# Side-chain requirements of a nanobody against a Campylobacterota mobile element protein

The starting design was a 122-residue nanobody (VHH) with no dependable modelled position on its target, a mobile element protein from Campylobacterota. All structures were computed, and all binding outcomes were predictions from them rather than measurements.

Target sequence: MMIQKNLILNEGTLVDATLINSSEPKKKKDNDGKTISNEAYDKEATYTSKRGQKHHGHKMHIATDTNGVIKKVIATTAKTHDSTQFDVLTEDEEKAIFADSGYMSKERKKKLREKGIFNGIVERKVRGQSKLRAKQQKNNKRFAKLRGLVELPFAFIKHHMYFKETRYLGLEKNQEHFNLIAACANLRRVPQLMKAYG

Starting nanobody: QVQLQESGGGLVQAGGSLRLSCAASGNISSIKYMGWYRQAPGKEREFVASILSSGNTYYADSVKGRFTISRDNAKNTVYLQMNSLKPEDTAVYYCAVLVSGRGPGEVLKPYWGQGTQVTVSS

Co-folded model of the target and the binder:
């Protein structure tokens, strides 16, 4: 229904994730020039590859409203696939959920339909398809602008709050830090606070 | 769940001082952060100063050395002492707090005051 679709645009949840690099230990040398290990190395951080480059760190997974206000944030290792956190980030009472195609699966499509949640996840071509069907193209185009809103919190956190690298060891402390960073991003203008934590 | 009452705004000549207060009531045990923001006409709201539950304080570069944030834990009140005021400090000043969420992964929730006008004449 047209009225229900307009409400979905105003009441939906956006889901996405980004990489947050970890500090690698600074190498120290003894009097003979041999490298000494650095205790500050975050052993729960893992490496992942993005565009052929190795990234050491964590992922920040977020759920936002349709204004880009962050509702939930989850810290994981960098190797964790984004889609594994979908069920933790979303609720059964959601009106609509929007996410990139990396969150799409046949099982998830079925589960969202069974829960009565509007499925705004980007559709992708299945094997053997040269192009998307007309309905899929219409939905992808219609909601593309809305989905882009989830990138604004990430850009703000990384570039205006200067949070591109974790300084705490372990997932528990990084989770607490991410919670505070997300809340400060929702307030928008706390770059000094982030420098103190960073 | 949290109510904020701001006070202390007004008109002051350049070089003067004002002290803003923000009293929090309601579910105050969940407050983790208290801060001040300001918005001049035609500009976006910007950070001024904040104080964490730990007592750590933070300031925007434009006010550092002139403004002091403090907290009275017994009264759940945050203060902004503004000294050496300049016409550029003219704005509506807003108190903001962050309170604990209840669910796993829930982000701290912001609450905003209604604002108090500060006007600094030349």
């Amino acid at each position: 229904m047209m009225i229900q679709k307009n409400l979905i645009l105003n009441e939906g949840t956006l889901v996405d994730a980004t990489l947050i690099n970890s500090s690698e230990p600074k190498k120290k040398k003894d009097n003979d020039g041999k490298t000494i290990s650095n205790e500050a190395y975050d052993k729960e951080a893992t490496y992942t590859s993005k565009r052929g480059q190795k990234h050491h760190g964590h992922k920040m997974h977020i759920a936002t409203d349709t204004n880009g206000v962050i509702k939930k944030v989850i810290a994981t290792t960098a190797k964790t696939h984004d889609s594994t956190q979908f069920d933790v980030l979303t609720e059964d009472e959601e009106k609509a959920i929007f996410a990139d195609s990396g969150y799409m699966s046949k099982e998830r499509k079925k589960k969202l339909r069974e829960k009565g949640i509007f499925n705004g996840i980007v559709e992708r071509k299945v094997r053997g398809q040269s192009k998307l069907r007309a309905k899929q193209q219409k939905n992808n185009k219609r909601f593309a602008k809305l989905r882009g809103l989830v990138e604004l919190p990430f850009a703000f956190i990384k570039h205006h709050m200067y949070f591109k690298e974790t300084r705490y060891l372990g997932l528990e402390k990084n989770q607490e830090h991410f919670n505070l960073i997300a809340a400060c991003a929702n307030l928008r203008r706390v770059p000094q606070l982030m420098k103190a934590y960073g | 769940q949290v109510q904020l009452q701001e006070s202390g705004g007004g008109l002051v000549q350049a070089g003067g001082s004002l002290r803003l207060s923000c009293a929090a009531s309601g579910n105050i045990s969940s407050i983790k952060y208290m801060g001040w923001y300001r918005q001049a006409p035609g500009k976006e709201r910007e950070f001024v100063a904040s104080i964490l539950s730990s007592g750590n304080t933070y300031y925007a570069d434009s006010v550092k050395g002139r403004f002091t944030i403090s907290r009275d834990n017994a009264k759940n009140t945050v203060y902004l002492q503004m000294n050496s005021l300049k016409p550029e400090d003219t704005a509506v000043y807003y108190c903001a707090v962050l309170v604990s969420g209840r669910g796993p992964g829930e982000v701290l929730k912001p609450y905003w005051g209604q604002g108090t006008q500060v006007t600094v004449s030349s």

Residues are numbered sequentially along each chain, without an antibody numbering scheme. Edits always refer to the binder, whose complementarity-determining loops are CDR1, CDR2 and CDR3. Each variant was built on and compared with the incumbent, the best design so far.

## 1. p.Tyr58Asp, p.Tyr59Phe and p.Leu108Ile

After p.Tyr58Asp and p.Tyr59Phe in CDR2 and p.Leu108Ile in CDR3, predicted affinity was lower. The edits respectively added a negative charge, removed a hydroxyl and moved a side-chain branch. Neither design could be placed reliably, so contacts offered no explanation, and the starting design remained the incumbent.

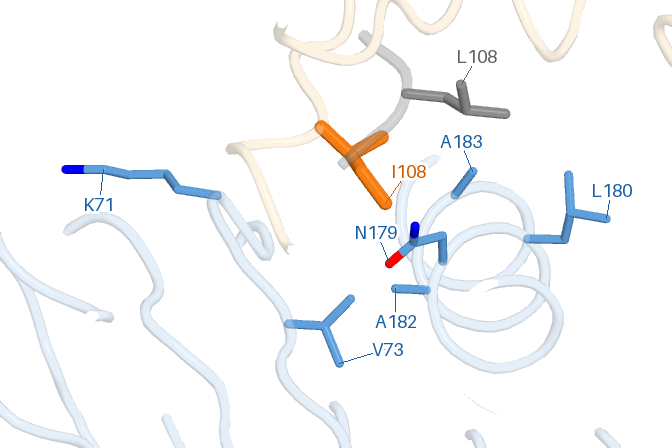
The p.Leu108Ile site, with the old side chain gray, the new one orange and target residues, including Asn179, Leu180 and Ala183, blue. Only one of the repeated predictions is pictured each time, with dashes for its possible hydrogen bonds; some don't hold up in repeat predictions, and the text doesn't count them.

## 2. p.Leu98Val

The binder bearing p.Leu98Val in CDR3 was predicted to underperform the incumbent and was discarded. Valine is shorter than leucine and branches nearer the backbone. Lost hydrophobic reach may have mattered, although neither model was settled enough to show this.

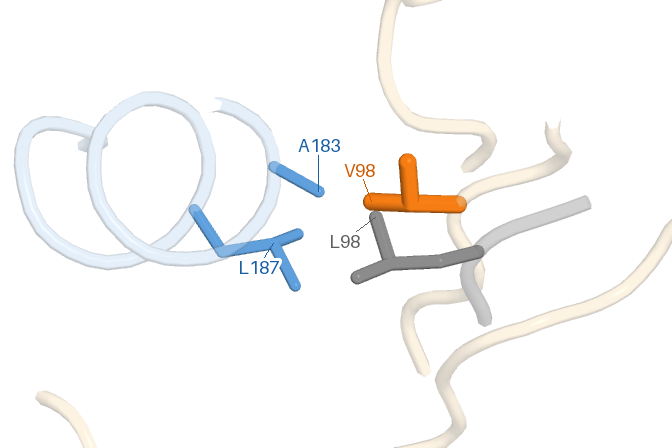
The p.Leu98Val edit with target Ala183 and Leu187.

## 3. p.Tyr33Met, p.Tyr58Asn and p.Leu98Ile

Judged against the incumbent, p.Tyr33Met, p.Tyr58Asn and p.Leu98Ile conferred diminished predicted binding and were dropped. CDR1 and CDR2 each lost an aromatic ring, while CDR3 gained a β-branched residue. With the orientation still uncertain, the loss could not be traced to any one edit.

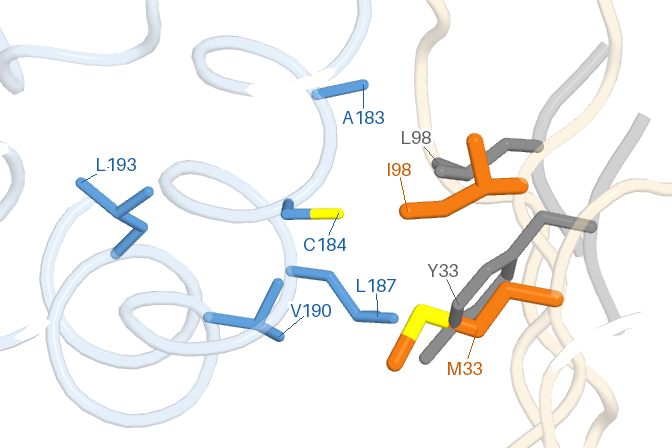
The p.Leu98Ile and p.Tyr33Met edits with target Ala183, Cys184 and Leu187.

## 4. p.Gly105Asn

The p.Gly105Asn edit was expected to leave the nanobody about as able to bind the target. Replacing a flexible CDR3 glycine with a small polar amide did not resolve how the binder sat, and the incumbent stayed.

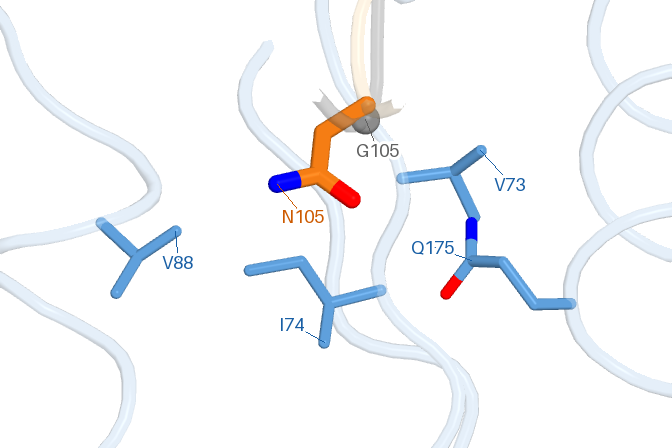
The p.Gly105Asn edit with target Val73, Ile74, Val88 and Gln175.

## 5. p.Leu98Val, p.Gly105Leu and p.Val107Thr

After p.Leu98Val, p.Gly105Leu and p.Val107Thr, all in CDR3, computed affinity was lower, and the variant was set aside. Valine at position 98 had already been unfavorable alone. Adding aliphatic bulk at 105 and a hydroxyl at 107 did not rescue it or yield an interpretable interface.

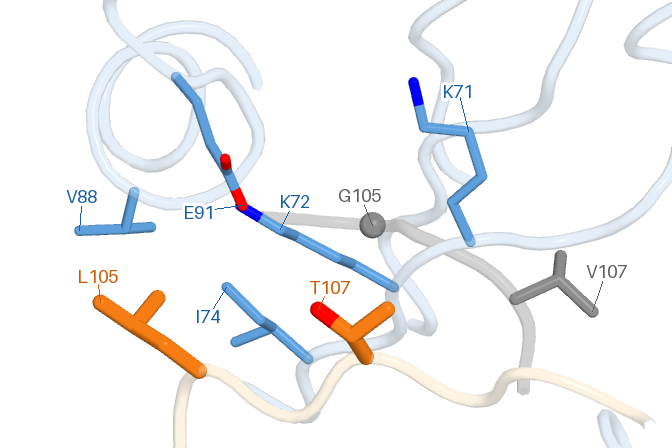
The p.Val107Thr and p.Gly105Leu edits with target Lys71, Ile74 and Val88, the old binder superposed on the new pose.

## 6. p.Leu98Phe

The binder bearing p.Leu98Phe underperformed the incumbent in the predictions and was not kept. A larger aromatic residue, like the smaller valine, was a poor substitute for this CDR3 leucine. Shape therefore seemed important, though there were no trustworthy contacts to confirm it.

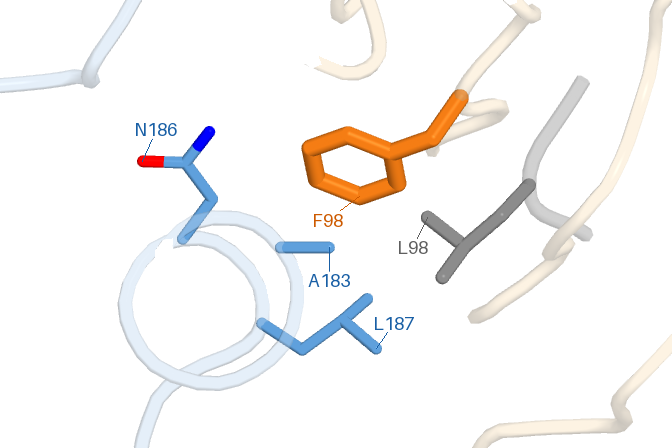
The p.Leu98Phe edit with target Ala183, Asn186 and Leu187.

## 7. p.Leu52Phe, p.Gly105Tyr and p.Val107Pro

Judged against the incumbent, p.Leu52Phe, p.Gly105Tyr and p.Val107Pro conferred greatly improved predicted binding, and all were carried forward. The binder now adopted a well-defined position. In CDR2, Phe52 rested against target helix residues Leu180 and Cys184. In CDR3, Tyr105 made a main-chain hydrogen bond with the backbone of target strand residue Val73 and lay against target Ile74, Val88 and Gln175. Pro107 nestled among target Ile70, Lys71, Ala182 and Ala183.

The aromatic rings plausibly covered nonpolar surface, while proline may have stiffened the loop where target strand and helix met. Their individual contributions were not separated.

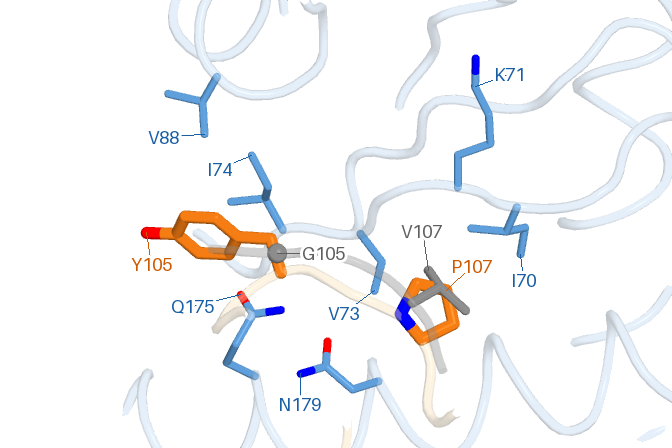
The p.Val107Pro and p.Gly105Tyr edits with target Ile70, Lys71, Val73, Ile74, Val88 and Gln175.

## 8. p.Leu98Asp, p.Gly103Gln and p.Pro110Tyr

The CDR3 edits p.Leu98Asp, p.Gly103Gln and p.Pro110Tyr were predicted to leave the nanobody far less able to bind and were rejected. In the incumbent, Leu98 contacted target Leu180, Ala183, Cys184 and Leu187, Pro110 met target Leu187, and Gly103 grazed target Asn179. The variant had no reliable placement. Burying a carboxylate on that nonpolar patch was a likely cost, though the other edits may have contributed.

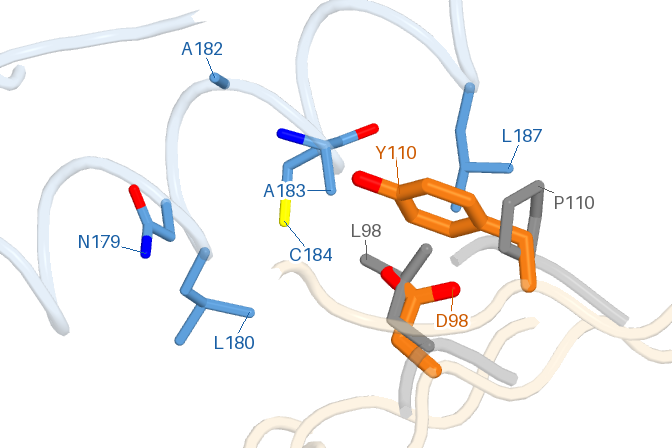
The p.Leu98Asp and p.Pro110Tyr edits superposed on the earlier pose, with target Leu180, Ala183, Cys184 and Leu187.

## 9. p.Phe52Leu, p.Pro104Tyr and p.Leu108Asn

After p.Phe52Leu in CDR2 and p.Pro104Tyr and p.Leu108Asn in CDR3, modelled affinity was about the same, so the incumbent stood. Leu52 still reached target Leu180 but not Cys184. Tyr104 kept a backbone hydrogen bond to target Asn179 and exchanged the one to target Gln175 for packing. Asn108 preserved backbone pairing and packing with target Asn179 but lost target Leu180, while Tyr105 gained packing against target Val73.

Gains and losses may have cancelled. In this combination, at least, phenylalanine at 52 was dispensable.

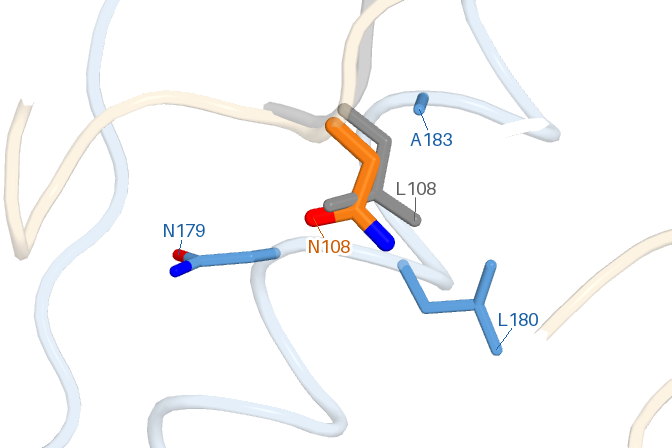
The p.Leu108Asn edit with target Asn179, Leu180 and Ala183.

## 10. p.Lys32His, p.Tyr58Lys and p.Leu98Phe

The binder bearing p.Lys32His, p.Tyr58Lys and p.Leu98Phe was predicted to fall far below the incumbent and was discarded. Previously, Lys32 in CDR1 had only brushed target Leu180, and Tyr58 had no consistent partner, whereas Leu98 sat against the target helix. The variant's position became uncertain. Crowding by Phe98 would agree with that edit's earlier result, but it was not isolated here.

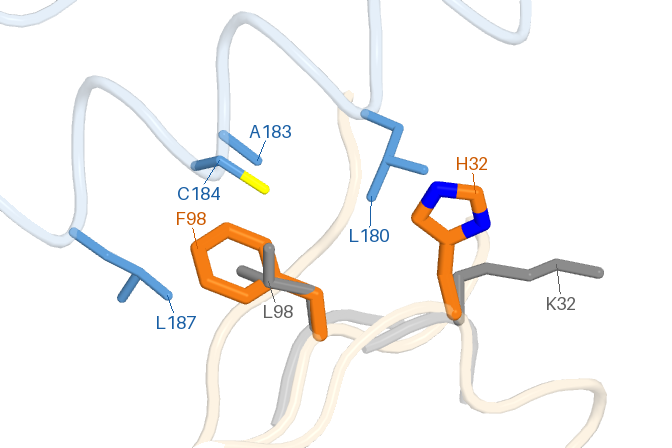
The p.Leu98Phe and p.Lys32His edits superposed on the earlier pose, with target Leu180, Ala183, Cys184 and Leu187.

## 11. p.Tyr105Trp, p.Pro107Arg and p.Leu108Tyr

Judged against the incumbent, p.Tyr105Trp, p.Pro107Arg and p.Leu108Tyr conferred sharply diminished predicted binding and were dropped. This CDR3 segment had paired with the target backbone at Val73 and Asn179, with Pro107 tucked between strand and helix. No dependable arrangement remained. Every replacement was larger and one was charged, so together they probably overfilled a close-fitting site.

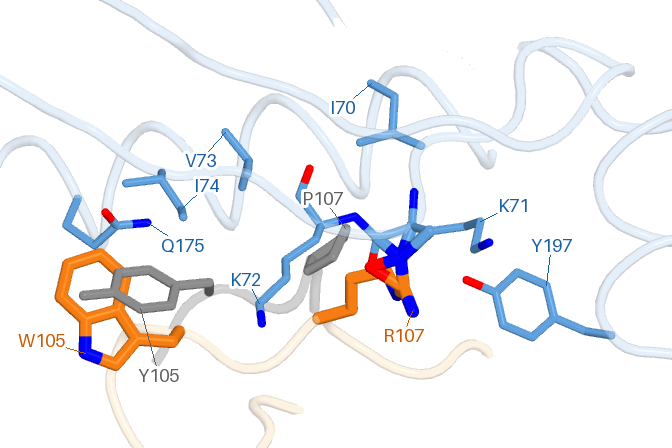
The p.Pro107Arg and p.Tyr105Trp edits with target Ile70, Lys71, Val73, Ile74 and Gln175.

## 12. p.Ser54Asn, p.Gly101Pro and p.Pro104Arg

The variant with p.Ser54Asn, p.Gly101Pro and p.Pro104Arg was expected to be better able to bind and became the incumbent. In CDR3, Arg104 formed a salt bridge with target Glu172, retaining the backbone hydrogen bond to target Asn179 but not that to Gln175. Pro101 lightly touched target Asn179, where glycine had made no stable contact. Position 54 in CDR2 still lacked a steady partner, and Pro110 lost its packing against target Leu187.

Charge pairing and a stiffer loop were both plausible sources of the gain, but neither was tested alone.

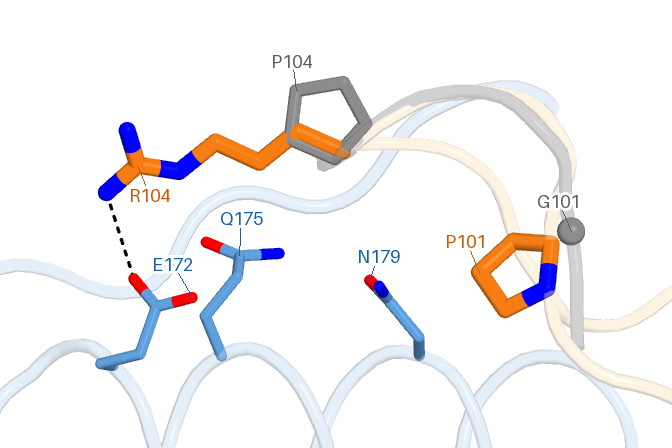
The p.Pro104Arg and p.Gly101Pro edits with target Glu172, Gln175 and Asn179.

## 13. p.Asn56Tyr

After p.Asn56Tyr, predicted affinity was essentially unchanged, and the edit was not retained. Neither residue at this CDR2 position engaged the target consistently, so the added ring apparently found nothing useful to cover.

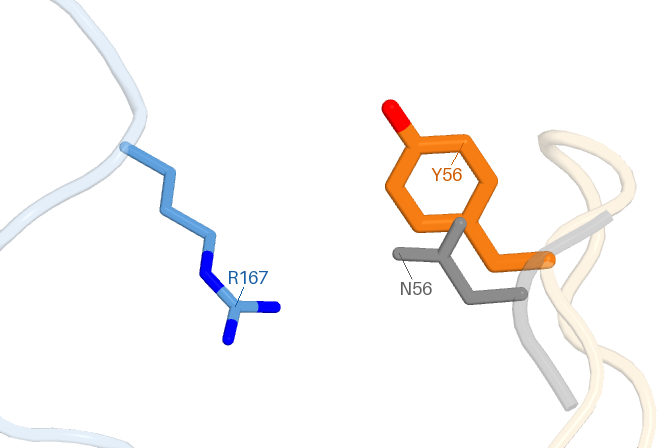
The p.Asn56Tyr edit with target Arg167.

## 14. p.Tyr33His, p.Pro101Ala and p.Leu108Arg

The binder bearing p.Tyr33His, p.Pro101Ala and p.Leu108Arg greatly underperformed the incumbent in the predictions and was rejected. His33 in CDR1 kept target Cys184 but lost Leu187, and Ala101 lost the glancing contact with target Asn179. Leu108 had paired with the backbone of target Asn179 and packed against Asn179 and Leu180, whereas Arg108 merely skimmed these and target Glu176 and Ala183.

Pro110 regained target Leu187, but this apparently could not offset the lost packing and hydrogen bond.

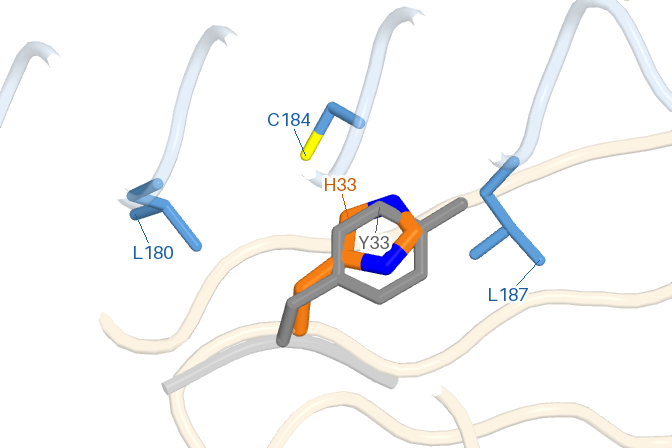
The p.Tyr33His edit with target Leu180, Cys184 and Leu187.

## 15. p.Lys32Asn, p.Arg104Tyr and p.Glu106Tyr

Judged against the incumbent, p.Lys32Asn, p.Arg104Tyr and p.Glu106Tyr conferred much weaker computed binding and were not kept. The variant could not be positioned with confidence. It lacked the arginine that had paired with target Glu172, and the residues that had lightly touched target Leu180 (binder Lys32) and target Lys71 and Asn179 (binder Glu106). Since Tyr104 had been tolerated in variant 9, the missing salt bridge seemed an incomplete explanation.

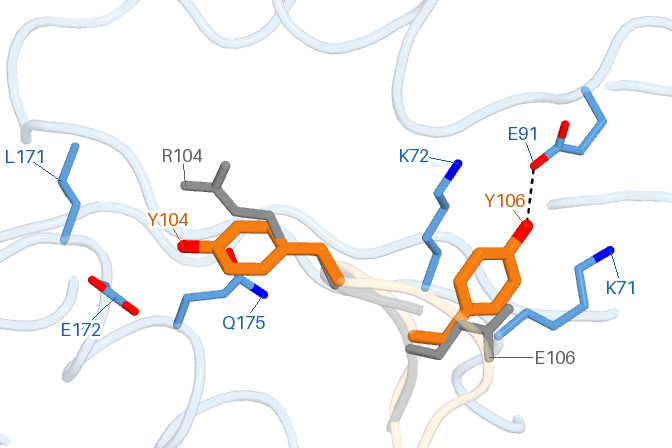
The p.Glu106Tyr and p.Arg104Tyr edits with target Lys71, Glu172 and Gln175.

## 16. p.Tyr33Phe, p.Pro101Asp and p.Tyr105Lys

Together, p.Tyr33Phe, p.Pro101Asp and p.Tyr105Lys were predicted to leave the nanobody far less able to bind, and the incumbent stayed. The binding geometry became unclear. Lysine was probably a poor replacement for the ring against target Ile74, Val88 and Gln175. However, the variant also removed a hydroxyl near target Cys184 and Leu187 and replaced a rigid proline beside target Asn179 with a charged residue.

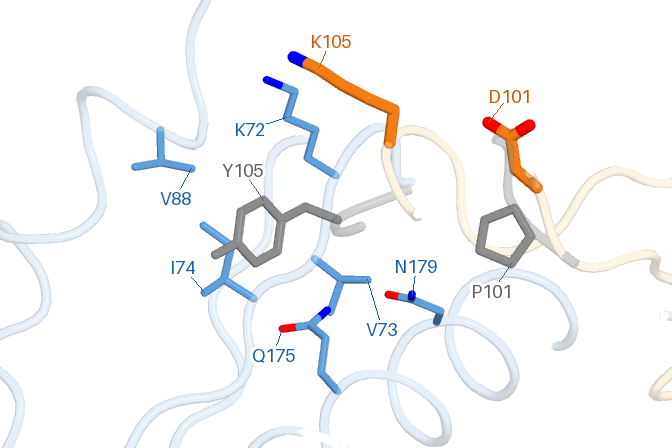
The p.Tyr105Lys and p.Pro101Asp edits superposed on the earlier pose, with target Ile74, Val88, Gln175 and Asn179.

## 17. p.Leu98Ile

After p.Leu98Ile alone, predicted affinity was far lower, so leucine was retained. Leu98 had fitted against target Ala183, Cys184 and Leu187, whereas its isomer left the binder without a convincing placement. As size and hydrophobicity hardly changed, branching next to the backbone probably disturbed either this fit or the conformation of CDR3.

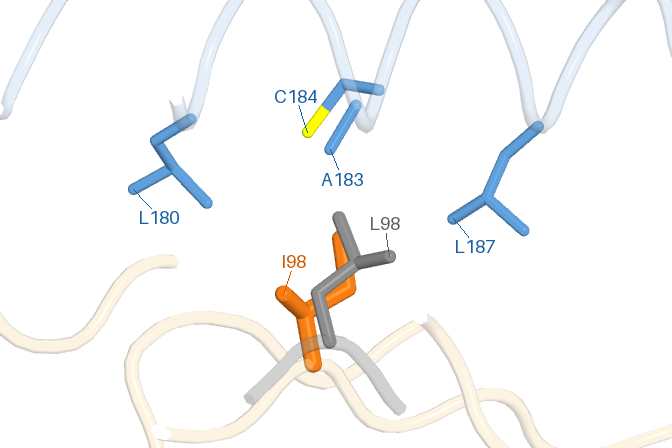
The p.Leu98Ile edit with target Leu180, Ala183, Cys184 and Leu187.

## 18. p.Leu108Asn

The binder bearing p.Leu108Asn was predicted to outperform the incumbent and replaced it. Leucine's backbone pairing and packing with target Asn179 gave way to a hydrogen bond from Asn108 to the backbone of target Leu180. Packing against that target leucine persisted, and binder Leu98 regained contact with it.

A compact amide may have suited this site by hydrogen bonding while leaving room for its neighbor. In variant 9, the accompanying edits or the different CDR3 background may have masked this benefit.

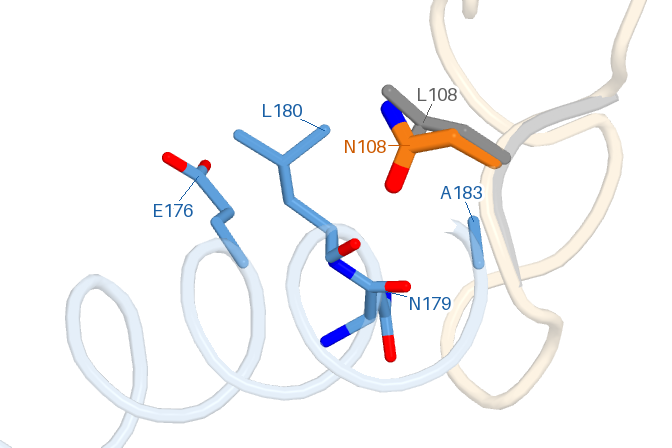
The p.Leu108Asn edit with target Glu176, Asn179, Leu180 and Ala183.

## The final design and the target's preferences

Variant 18 was the best overall, with a confidently modelled interface and far better predicted binding than the start. It carried p.Leu52Phe, p.Ser54Asn, p.Gly101Pro, p.Pro104Arg, p.Gly105Tyr, p.Val107Pro and p.Leu108Asn.

Final sequence: QVQLQESGGGLVQAGGSLRLSCAASGNISSIKYMGWYRQAPGKEREFVASIFSNGNTYYADSVKGRFTISRDNAKNTVYLQMNSLKPEDTAVYYCAVLVSPRGRYEPNKPYWGQGTQVTVSS

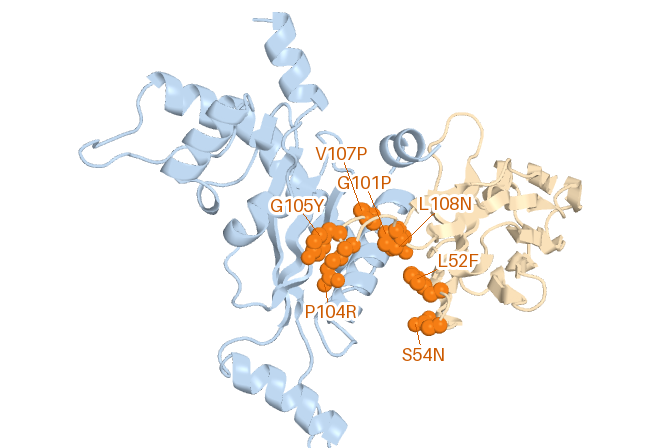
The whole final complex, with the target pale blue, the binder pale orange and side chains differing from the start as orange spheres.

The predictions favored hydrophobic coverage of the target helix face at Leu180, Ala183, Cys184 and Leu187. Binder Leu98 was central, supported by the aromatic Tyr33 and the more replaceable Phe52. Framework residues extended the interface: Tyr37, Phe47 and Trp112 between them covered target Leu187, Arg188 and Met194, while Glu44 and Arg45 met target Pro191 and Met194, respectively.

In CDR3, the models favored tyrosine at 105 against the target strand, a compact proline at 107 and a small hydrogen-bonding amide at 108. Only the last was supported by an isolated edit. Pro101 and Arg104 belonged to a favorable combination, although the final contacts of Arg104 included its backbone hydrogen bond to target Asn179 and not the earlier salt bridge.

The predictions argued most clearly against replacing Leu98, even with isoleucine. Combined edits also cautioned against altering Tyr33 or placing long, positively charged or oversized side chains at 105, 107 and 108, and an aromatic ring at peripheral position 56 offered no predicted benefit.